# A nanobody against a Flavobacteriaceae gliding motility-associated protein

The target was a gliding motility-associated C-terminal domain-containing protein from Flavobacteriaceae.

Target sequence: DNDGIPDYLDTDETVTIYNEFTPNGDGDNDTFYIEFIERYPNNNLEIYNRWGNLIYSKKGYDNTFKGVSNGRLNIDENSKLPVGTYFYVLDLGESGKEPLKGWLYINR

Starting nanobody (VHH), numbered sequentially along the chain: QVQLQESGGGLVQPGGSLRLSCAASGSTVPIDFFGWYRQPPGKQREWVATIALGGRAFYADSVKGRFAISRDNAKNTVYLQMNDLKPEDTAVYYCNAQAGGRTSWGQGTQVTVSS

Modelled complex:
């Protein structure tokens, strides 16, 4: 089943990161999905907008980002993040390994 | 469709400096993120640095303190100032641009650090 699978931008030996999602509430592709993230319970995910502001941070990311900010910026009462390109930093919590980094596209 | 052209590569001695440039054309919208990647001989392409539209920069640990990424939004151009170059920095350097959910890559410019 290849329907609904976004194009891959970065695949590594530890996790598979699906770098596009559509958080529109239809039950399909509503979260930033990282396959195998459950193997890394001490992970930390940060997401930055096009301006470089941190708009989402979660220790122990568990595939629950739905395109709603939880950063320290007071962006209009948790408004949905705009369609566009964001930058993620994903630390898997493994000693001696650099965080994974890449872009994330939010589409609605 | 965004088209990217790198320049500024070359041969330099260890401890030297180079400045790479990458001009973007064909975009009617601001480039969200520019990035620099490199592919050392015989190795996989690896991330070097990324810069957001607002100027915030992110770096791989191996280049922090030696490389500086910057952008000129009026020229839709990204730069990589590389200082204190080491033999392990030898690679083909590629810029990329992230806009509108699309990734564009340049053709690459060779940087060789050798005594």
């Amino acid at each position: 089943d290849n329907d609904g699978i976004p194009d891959y931008l970065d695949t590594d030996e530890t996790v598979t990161i699906y770098n596009e999602f559509t958080p529109n509430g239809d039950g399909d592709n509503d979260t930033f999905y990282i396959e195998f993230i459950e193997r890394y319970p001490n992970n930390n995910l940060e997401i930055y907008n096009r301006w470089g502001n941190l708009i989402y941070s979660k220790k122990g990311y568990d595939n629950t980002f739905k395109g709603v900010s939880n950063g320290r910026l007071n962006i209009d009462e948790n408004s949905k993040l705009p369609v566009g390109t964001y930058f993620y930093v994903l630390d898997l919590g493994e000693s001696g390994k650099e965080p994974l980094k890449g872009w994330l596209y939010i589409n609605r | 469709q965004v088209q990217l052209q790198e320049s500024g590569g070359g041969l330099v001695q260890p401890g030297g400096s180079l400045r790479l440039s990458c001009a973007a054309s064909g975009s009617t919208v601001p480039i969200d993120f520019f990035g620099w990647y490199r592919q050392p001989p015989g190795k996989q392409r690896e991330w070097v640095a990324t810069i957001a539209l607002g100027g915030r920069a992110f770096y791989a640990d191996s280049v922090k303190g030696r490389f500086a990424i910057s952008r000129d939004n009026a020229k839709n151009t990204v730069y990589l100032q590389m200082n204190d170059l080491k033999p392990e920095d030898t690679a083909v350097y590629y810029c990329n641009a992230q806009a509108g959910g699309r990734t564009s890559w340049g053709q690459g410019t060779q940087v060789t650090v050798s005594s």

All structures and binding outcomes here were predicted from models of the complex, not measured.

## CDR1 and CDR2 across the target's F87

Trial 1 applied D32Y+F58L to the starting binder. In CDR1, D32 had lain against the target's R50 and T85 and formed a salt bridge with R50, while F58 in CDR2 had rested on the target's Y48 and F87. The variant was predicted to bind worse. It adopted a different pose, with Y32 on the target's F87 and L58 on its P99. Losing either the charge pair or the aromatic packing could have been responsible, and the starting design remained the current lead.

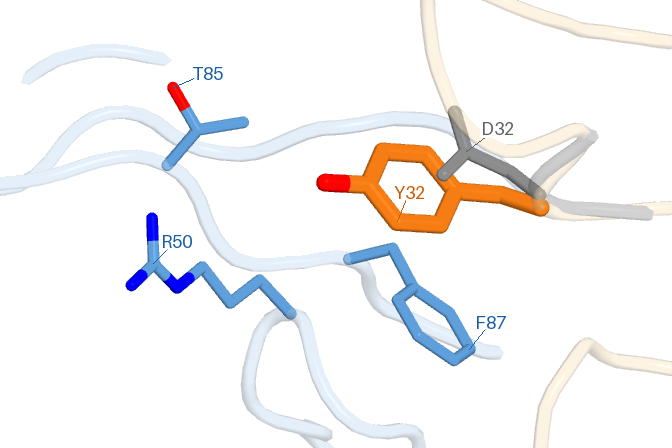
D32Y near target R50, T85 and F87, with the old binder laid onto the new pose, the old side chain gray, the new one orange and target residues blue. Dashes in these pictures mark polar contacts in a single prediction; a bond that most other predictions lack is treated as absent in the text.

Trial 2 made the single edit F58W, again at the ring facing the target's Y48 and F87. The modelled interface improved, and this design became the current lead. W58 kept both partners, although binder A52 lost its packing against target W51. The broader indole ring probably covered the aromatic patch more fully.

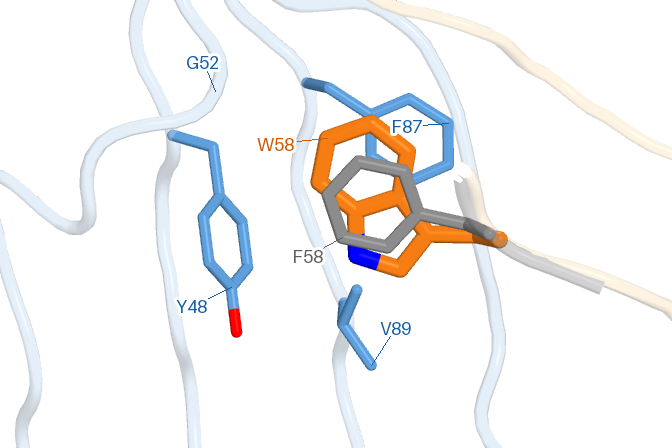
F58W with target Y48, G52, F87 and V89.

Trial 3 introduced A52L+Q98I. In CDR2, A52 had only grazed the target's R50, W51 and G52, and Q98 in CDR3 had leaned on its W103. The pair was predicted to improve binding and was carried forward. L52 reached target F87, and I98 stayed on W103. Elsewhere, binder D32 traded its packing on R50 for a hydrogen bond to T85, G54 made a backbone hydrogen bond with R50, and W58 reached target V89. Both new side chains plausibly suited their aromatic partners, but neither was tested alone.

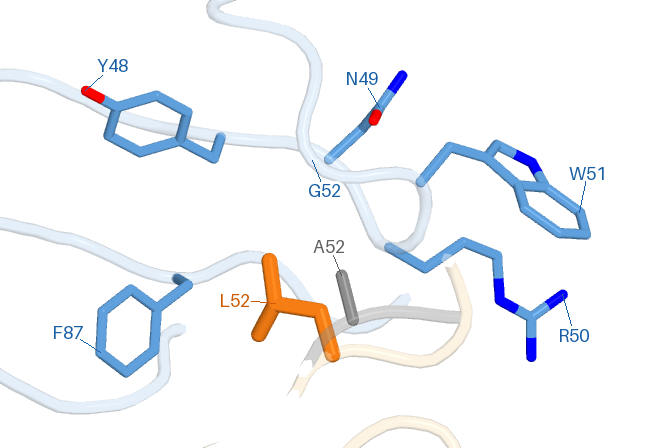
A52L among target Y48, N49, R50, W51, G52 and F87.

Trial 4 tested T50E, at a CDR2 residue touching the target's F87. Predicted binding was about the same, and the edit was not kept. E50 still met F87, perhaps through its methylene groups, with no evident partner for its charge.

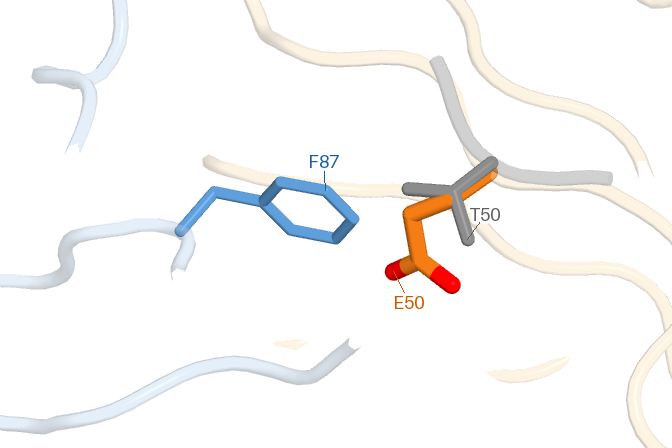
T50E beside target F87.

## CDR3 against the target's W103

In trial 5, I98K replaced the isoleucine resting on the target's W103. The modelled interface deteriorated sharply. K98 touched both W103 and T85, while binder D32 lost its hydrogen bond and packing with T85. The long, charged side chain may have disturbed that neighboring contact.

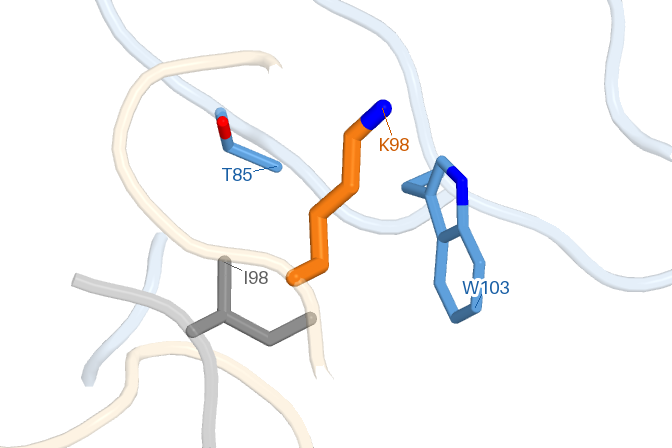
I98K with target T85 and W103.

Trial 6 tried I98L, exchanging the same W103 contact residue for its isomer. This variant was predicted to bind far worse, so I98 stayed. Like lysine, leucine touched T85 as well as W103, and binder D32 lost the same contacts. Because leucine is uncharged, shape offered the better explanation for both results: isoleucine branches close to the backbone and may have fitted without crowding T85.

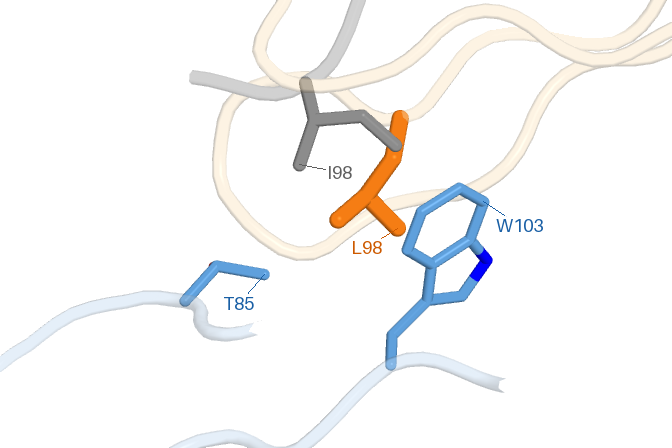
I98L with target T85 and W103.

## The loops around the target's R50 and T85

Trial 7 combined P30E+L53F+G101S+T103E. In CDR1, P30 had brushed the target's R50. In CDR2, L53 had packed against R50 and W51 and shared a backbone hydrogen bond with R50. In CDR3, G101 had skimmed the target's T85, W103 and Y105, and T103 had scarcely reached W103.

The combination was predicted to bind better and became the current lead. E30 added a salt bridge to R50, F53 preserved the leucine's contacts, and S101 settled against Y105, while E103 remained marginal. The backbone of binder G100 also gained a hydrogen bond to T85. A second acid beside the arginine and a ring beside W51 both made chemical sense, though the gain could not be assigned to one edit.

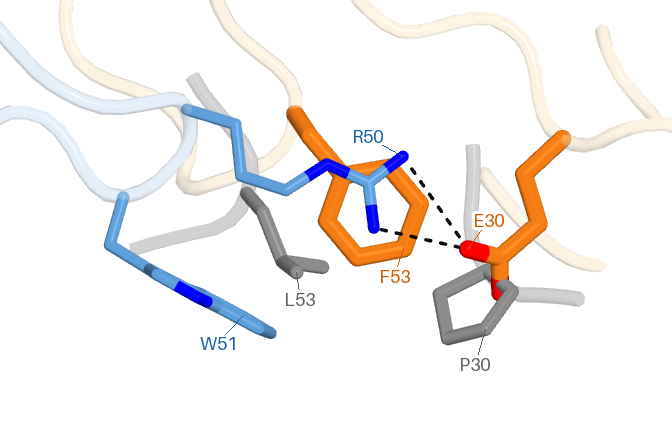
L53F and P30E with target R50 and W51.

Trial 8 made F33N+F53N. F33 in CDR1 had spanned the target's R50, T85, Y86, F87 and W103, and F53 had lain on R50 and W51. These edits were predicted to impair binding severely. N53 retained those contacts and the backbone hydrogen bond, but N33 made only glancing contact with T85 and W103. The lost packing at position 33 was the likelier cause, although position 53 may have contributed.

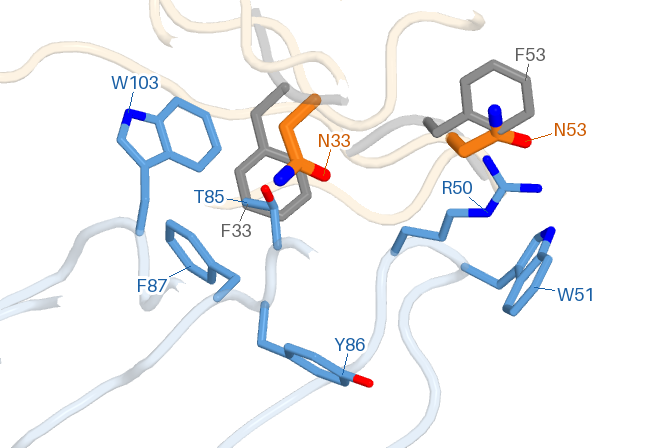
F33N and F53N with target R50, W51, T85, Y86, F87 and W103.

Trial 9 changed CDR3 with G100D+R102K. The backbone of G100 had been hydrogen-bonded to the target's T85, whereas R102 had hardly touched W103. The modelled interface deteriorated, and the pair was dropped. Neither new residue held a steady contact with the target. Glycine can adopt backbone angles that other residues disfavor, which may have allowed the bond to T85.

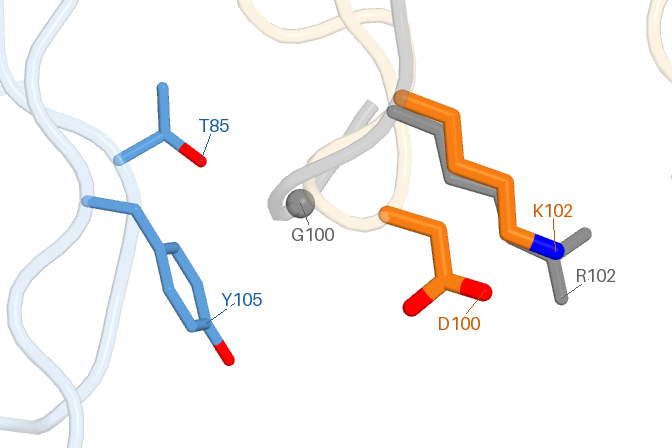
G100D and R102K near target T85 and Y105.

## Packing along the target's T85, F87 and W103

Trial 10 placed F33P at the ring that stretched from the target's R50 across T85, Y86 and F87 to W103. Binding was predicted to be much worse. P33 kept only W103. Binder D32 lost its salt bridge to R50 and its contacts with T85, and new packing of D32 on R50 and binder E103 on W103 did not compensate. Proline probably lacked the reach and may also have distorted the loop.

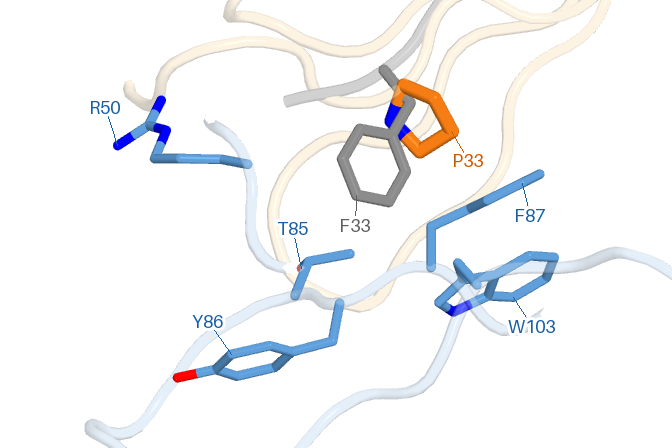
F33P with target R50, T85, Y86, F87 and W103.

Trial 11 paired F53E+I98F, at the binder residues covering the target's R50 and W51, and its W103, respectively. The modelled interface deteriorated greatly. E53 kept the backbone hydrogen bond and formed a salt bridge with R50 but lost W51, while F98 remained on W103. Uncovering W51 or adding bulk at position 98 could each have outweighed the extra charge pair.

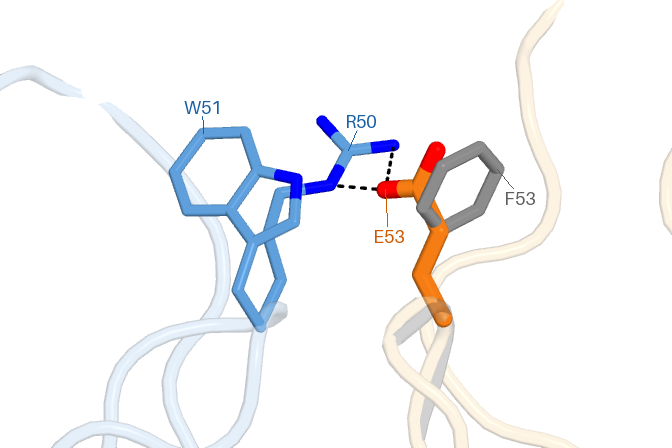
F53E with target R50 and W51.

In trial 12, F33Y added a hydroxyl to the ring contacting the target's R50, T85, Y86, F87 and W103. It was predicted to impair binding and was set aside. Y33 kept F87 and W103 and hydrogen-bonded to the W103 backbone, but no longer packed against the rest. Accommodating the polar hydroxyl may have pulled the ring out of its preferred position.

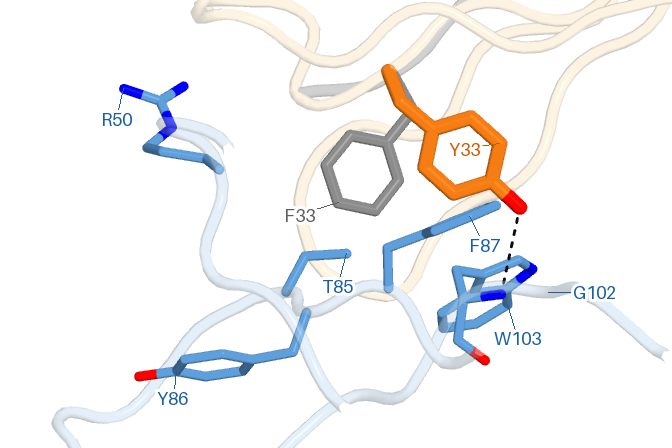
F33Y with target R50, T85, Y86, F87, G102 and W103.

Trial 13 examined R102I, at a CDR3 residue that only brushed the target's W103. The modelled interface was essentially unchanged in quality, and R102 was retained. I102 had no lasting target contact, suggesting that this side chain contributed little. That also pointed toward G100D as the more likely cost in trial 9.

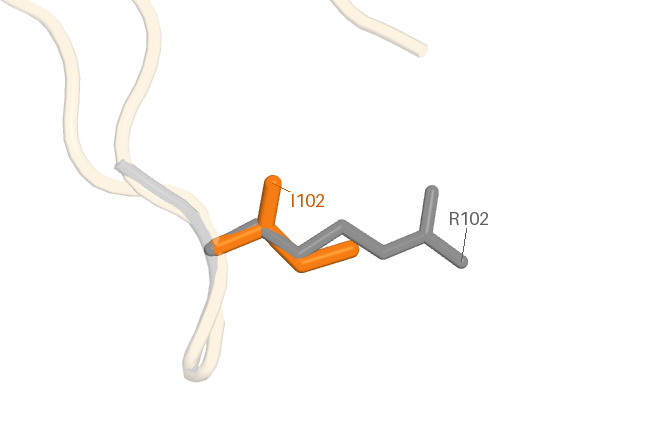
R102I, with no target residue close enough to be drawn.

Trial 14 made F33M, replacing the ring over the target's R50, T85, Y86, F87 and W103 with a flexible chain. The variant was predicted to bind about as well as the current lead, which stayed in place. M33 packed against only F87 and W103, and binder W58 lost target V89. Tyrosine had kept the same packing partners yet fared worse, so contacts alone did not explain the result. A sizeable, wholly nonpolar side chain may have mattered more than an aromatic ring.

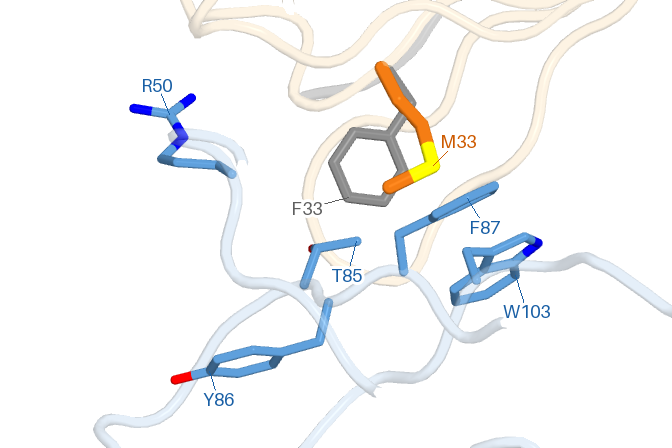
F33M with target R50, T85, Y86, F87 and W103.

## The three CDRs at the center and rim of the site

Trial 15 combined E30N+I31F+T50I+S101I. E30 had formed a salt bridge with the target's R50, and I31 had grazed that arginine. T50 had touched target F87, and S101 target Y105. The set was predicted to bind worse and was discarded. N30 and F31 made little contact with R50, while I50 and I101 kept their predecessors' partners. The missing salt bridge was the clearest change and a plausible, though unisolated, cause.

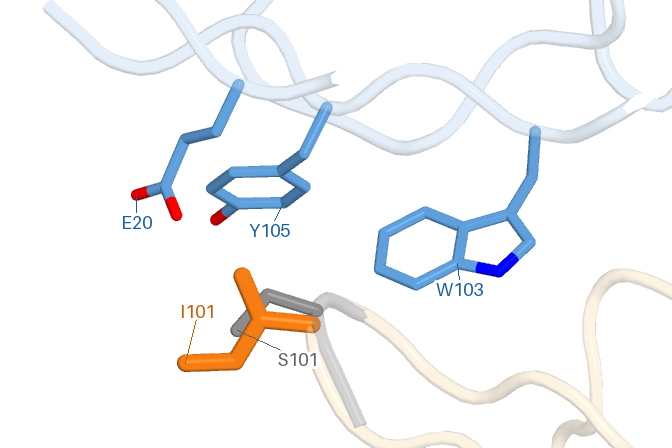
S101I with target E20, W103 and Y105.

Trial 16 introduced L52Y+G100E. L52 had rested on the target's F87, and G100 had supplied the backbone hydrogen bond to T85. A large deterioration of the modelled interface followed, along with a different pose. Y52 contacted the target's Y48, G52 and F87 and hydrogen-bonded to the N49 backbone, but E100 had no stable contact. The bulkier tyrosine may have displaced the binder, or the loss of glycine may have released CDR3, as suspected in trial 9.

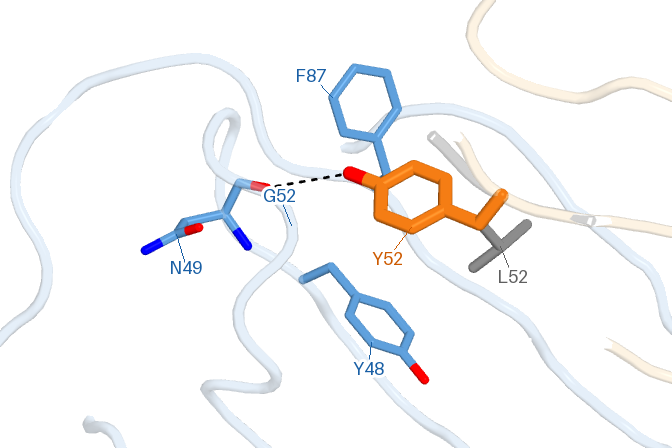
L52Y with target Y48, N49, G52 and F87, the old binder laid onto the new pose.

Trial 17 made D32Y+F33H+L52V+R56K. D32 had bonded to the target's R50 and T85, F33 had spanned R50, T85, Y86, F87 and W103, and L52 had touched F87. R56 in CDR2 had packed against the target's Y48 and G52 and hydrogen-bonded to the G52 backbone.

Together the edits were predicted to impair binding heavily, and the pose shifted. Y32 and V52 lay against R50, H33 kept R50, T85 and W103, and K56 kept its packing without the hydrogen bond. Positions 33 and 52 had both left F87, and several polar bonds were gone, so the damage was probably shared.

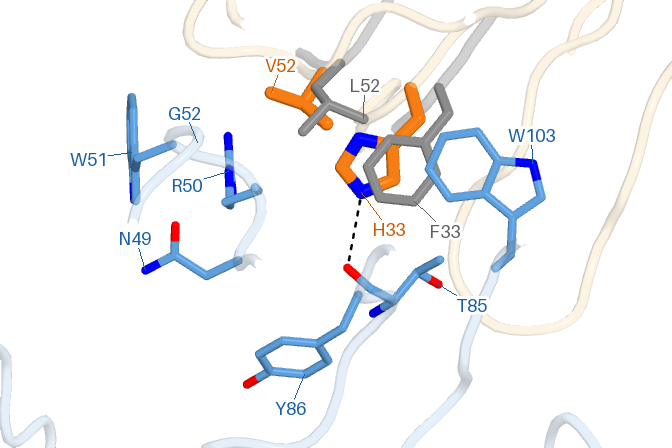
F33H and L52V with target N49, R50, W51, G52, T85, Y86 and W103.

In trial 18, I31V shortened a CDR1 residue that had barely reached the target's R50. Predicted binding hardly changed, and the current lead stood. V31 was just as peripheral, so the missing carbon probably had little role at the interface.

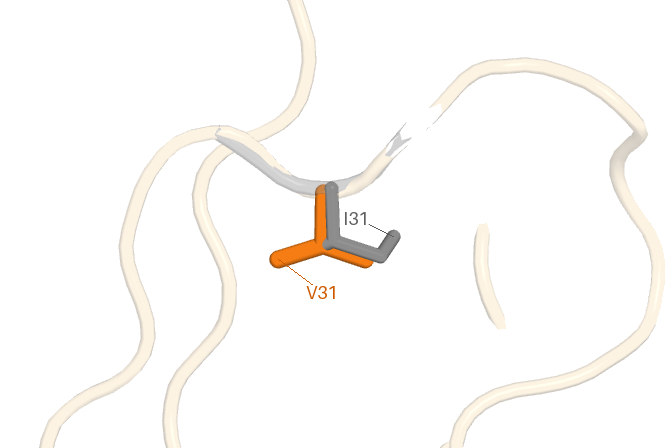
I31V, with no target residue near enough to be shown.

Trial 19 tested I98Y at the binder's contact with target W103. The design was predicted to bind much worse and was not adopted. Y98 still lay on W103, but binder D32 lost its hydrogen bond to T85, as it had with lysine and leucine. This again suggested a space suited to isoleucine's compact shape.

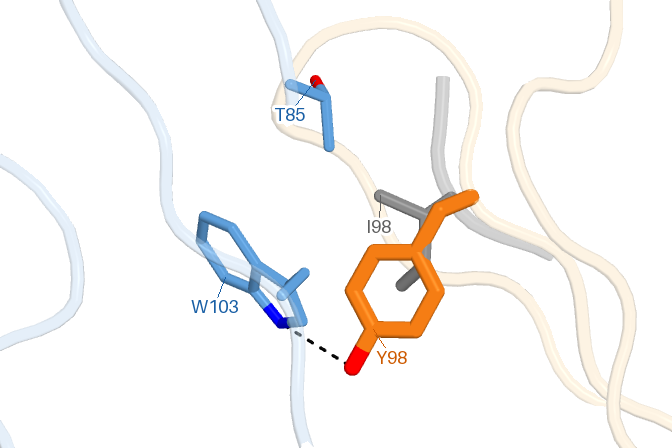
I98Y with target T85 and W103.

## What this target wants from a binder

The best design overall came from trial 7 and carried P30E+A52L+L53F+F58W+Q98I+G101S+T103E. It was predicted to bind far better than the start, and its modelled interface was a confident prediction.

Final sequence: QVQLQESGGGLVQPGGSLRLSCAASGSTVEIDFFGWYRQPPGKQREWVATILFGGRAWYADSVKGRFAISRDNAKNTVYLQMNDLKPEDTAVYYCNAIAGSRESWGQGTQVTVSS

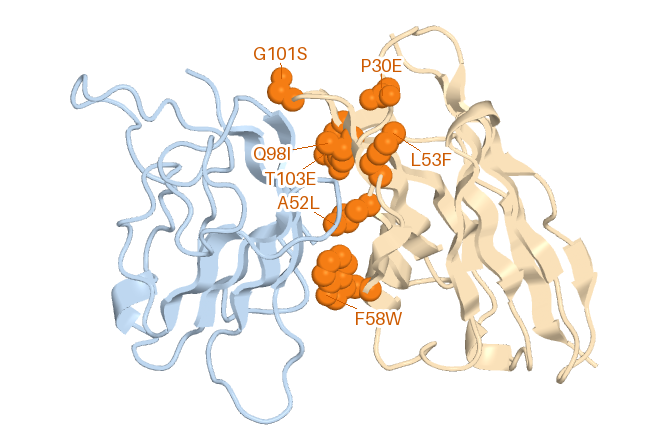
The whole final complex, with the target pale blue, the binder pale orange and side chains that differ from the start as orange spheres.

The predictions favored nonpolar cover for the target's exposed aromatic residues. That meant tryptophan at binder position 58 over Y48, F87 and V89, phenylalanine or methionine at 33 against F87 and W103, and isoleucine at 98 on W103. Leucine at 52 on F87 and phenylalanine at 53 on W51 fitted the same pattern, though they were tested only alongside other edits.

Around this core, the favored designs placed acids at binder positions 30 and 32 beside target R50, and made backbone hydrogen bonds to R50 from 53 and 54. They held target T85 through D32 and the G100 backbone, and target G52 through R56. Binder positions 31, 50 and 102 tolerated the single edits tried.

The predictions argued against proline or polar side chains at binder position 33, and against lysine, leucine or aromatic rings at 98. They also disfavored combinations that removed G100 or the acids facing R50, even when new contacts formed elsewhere.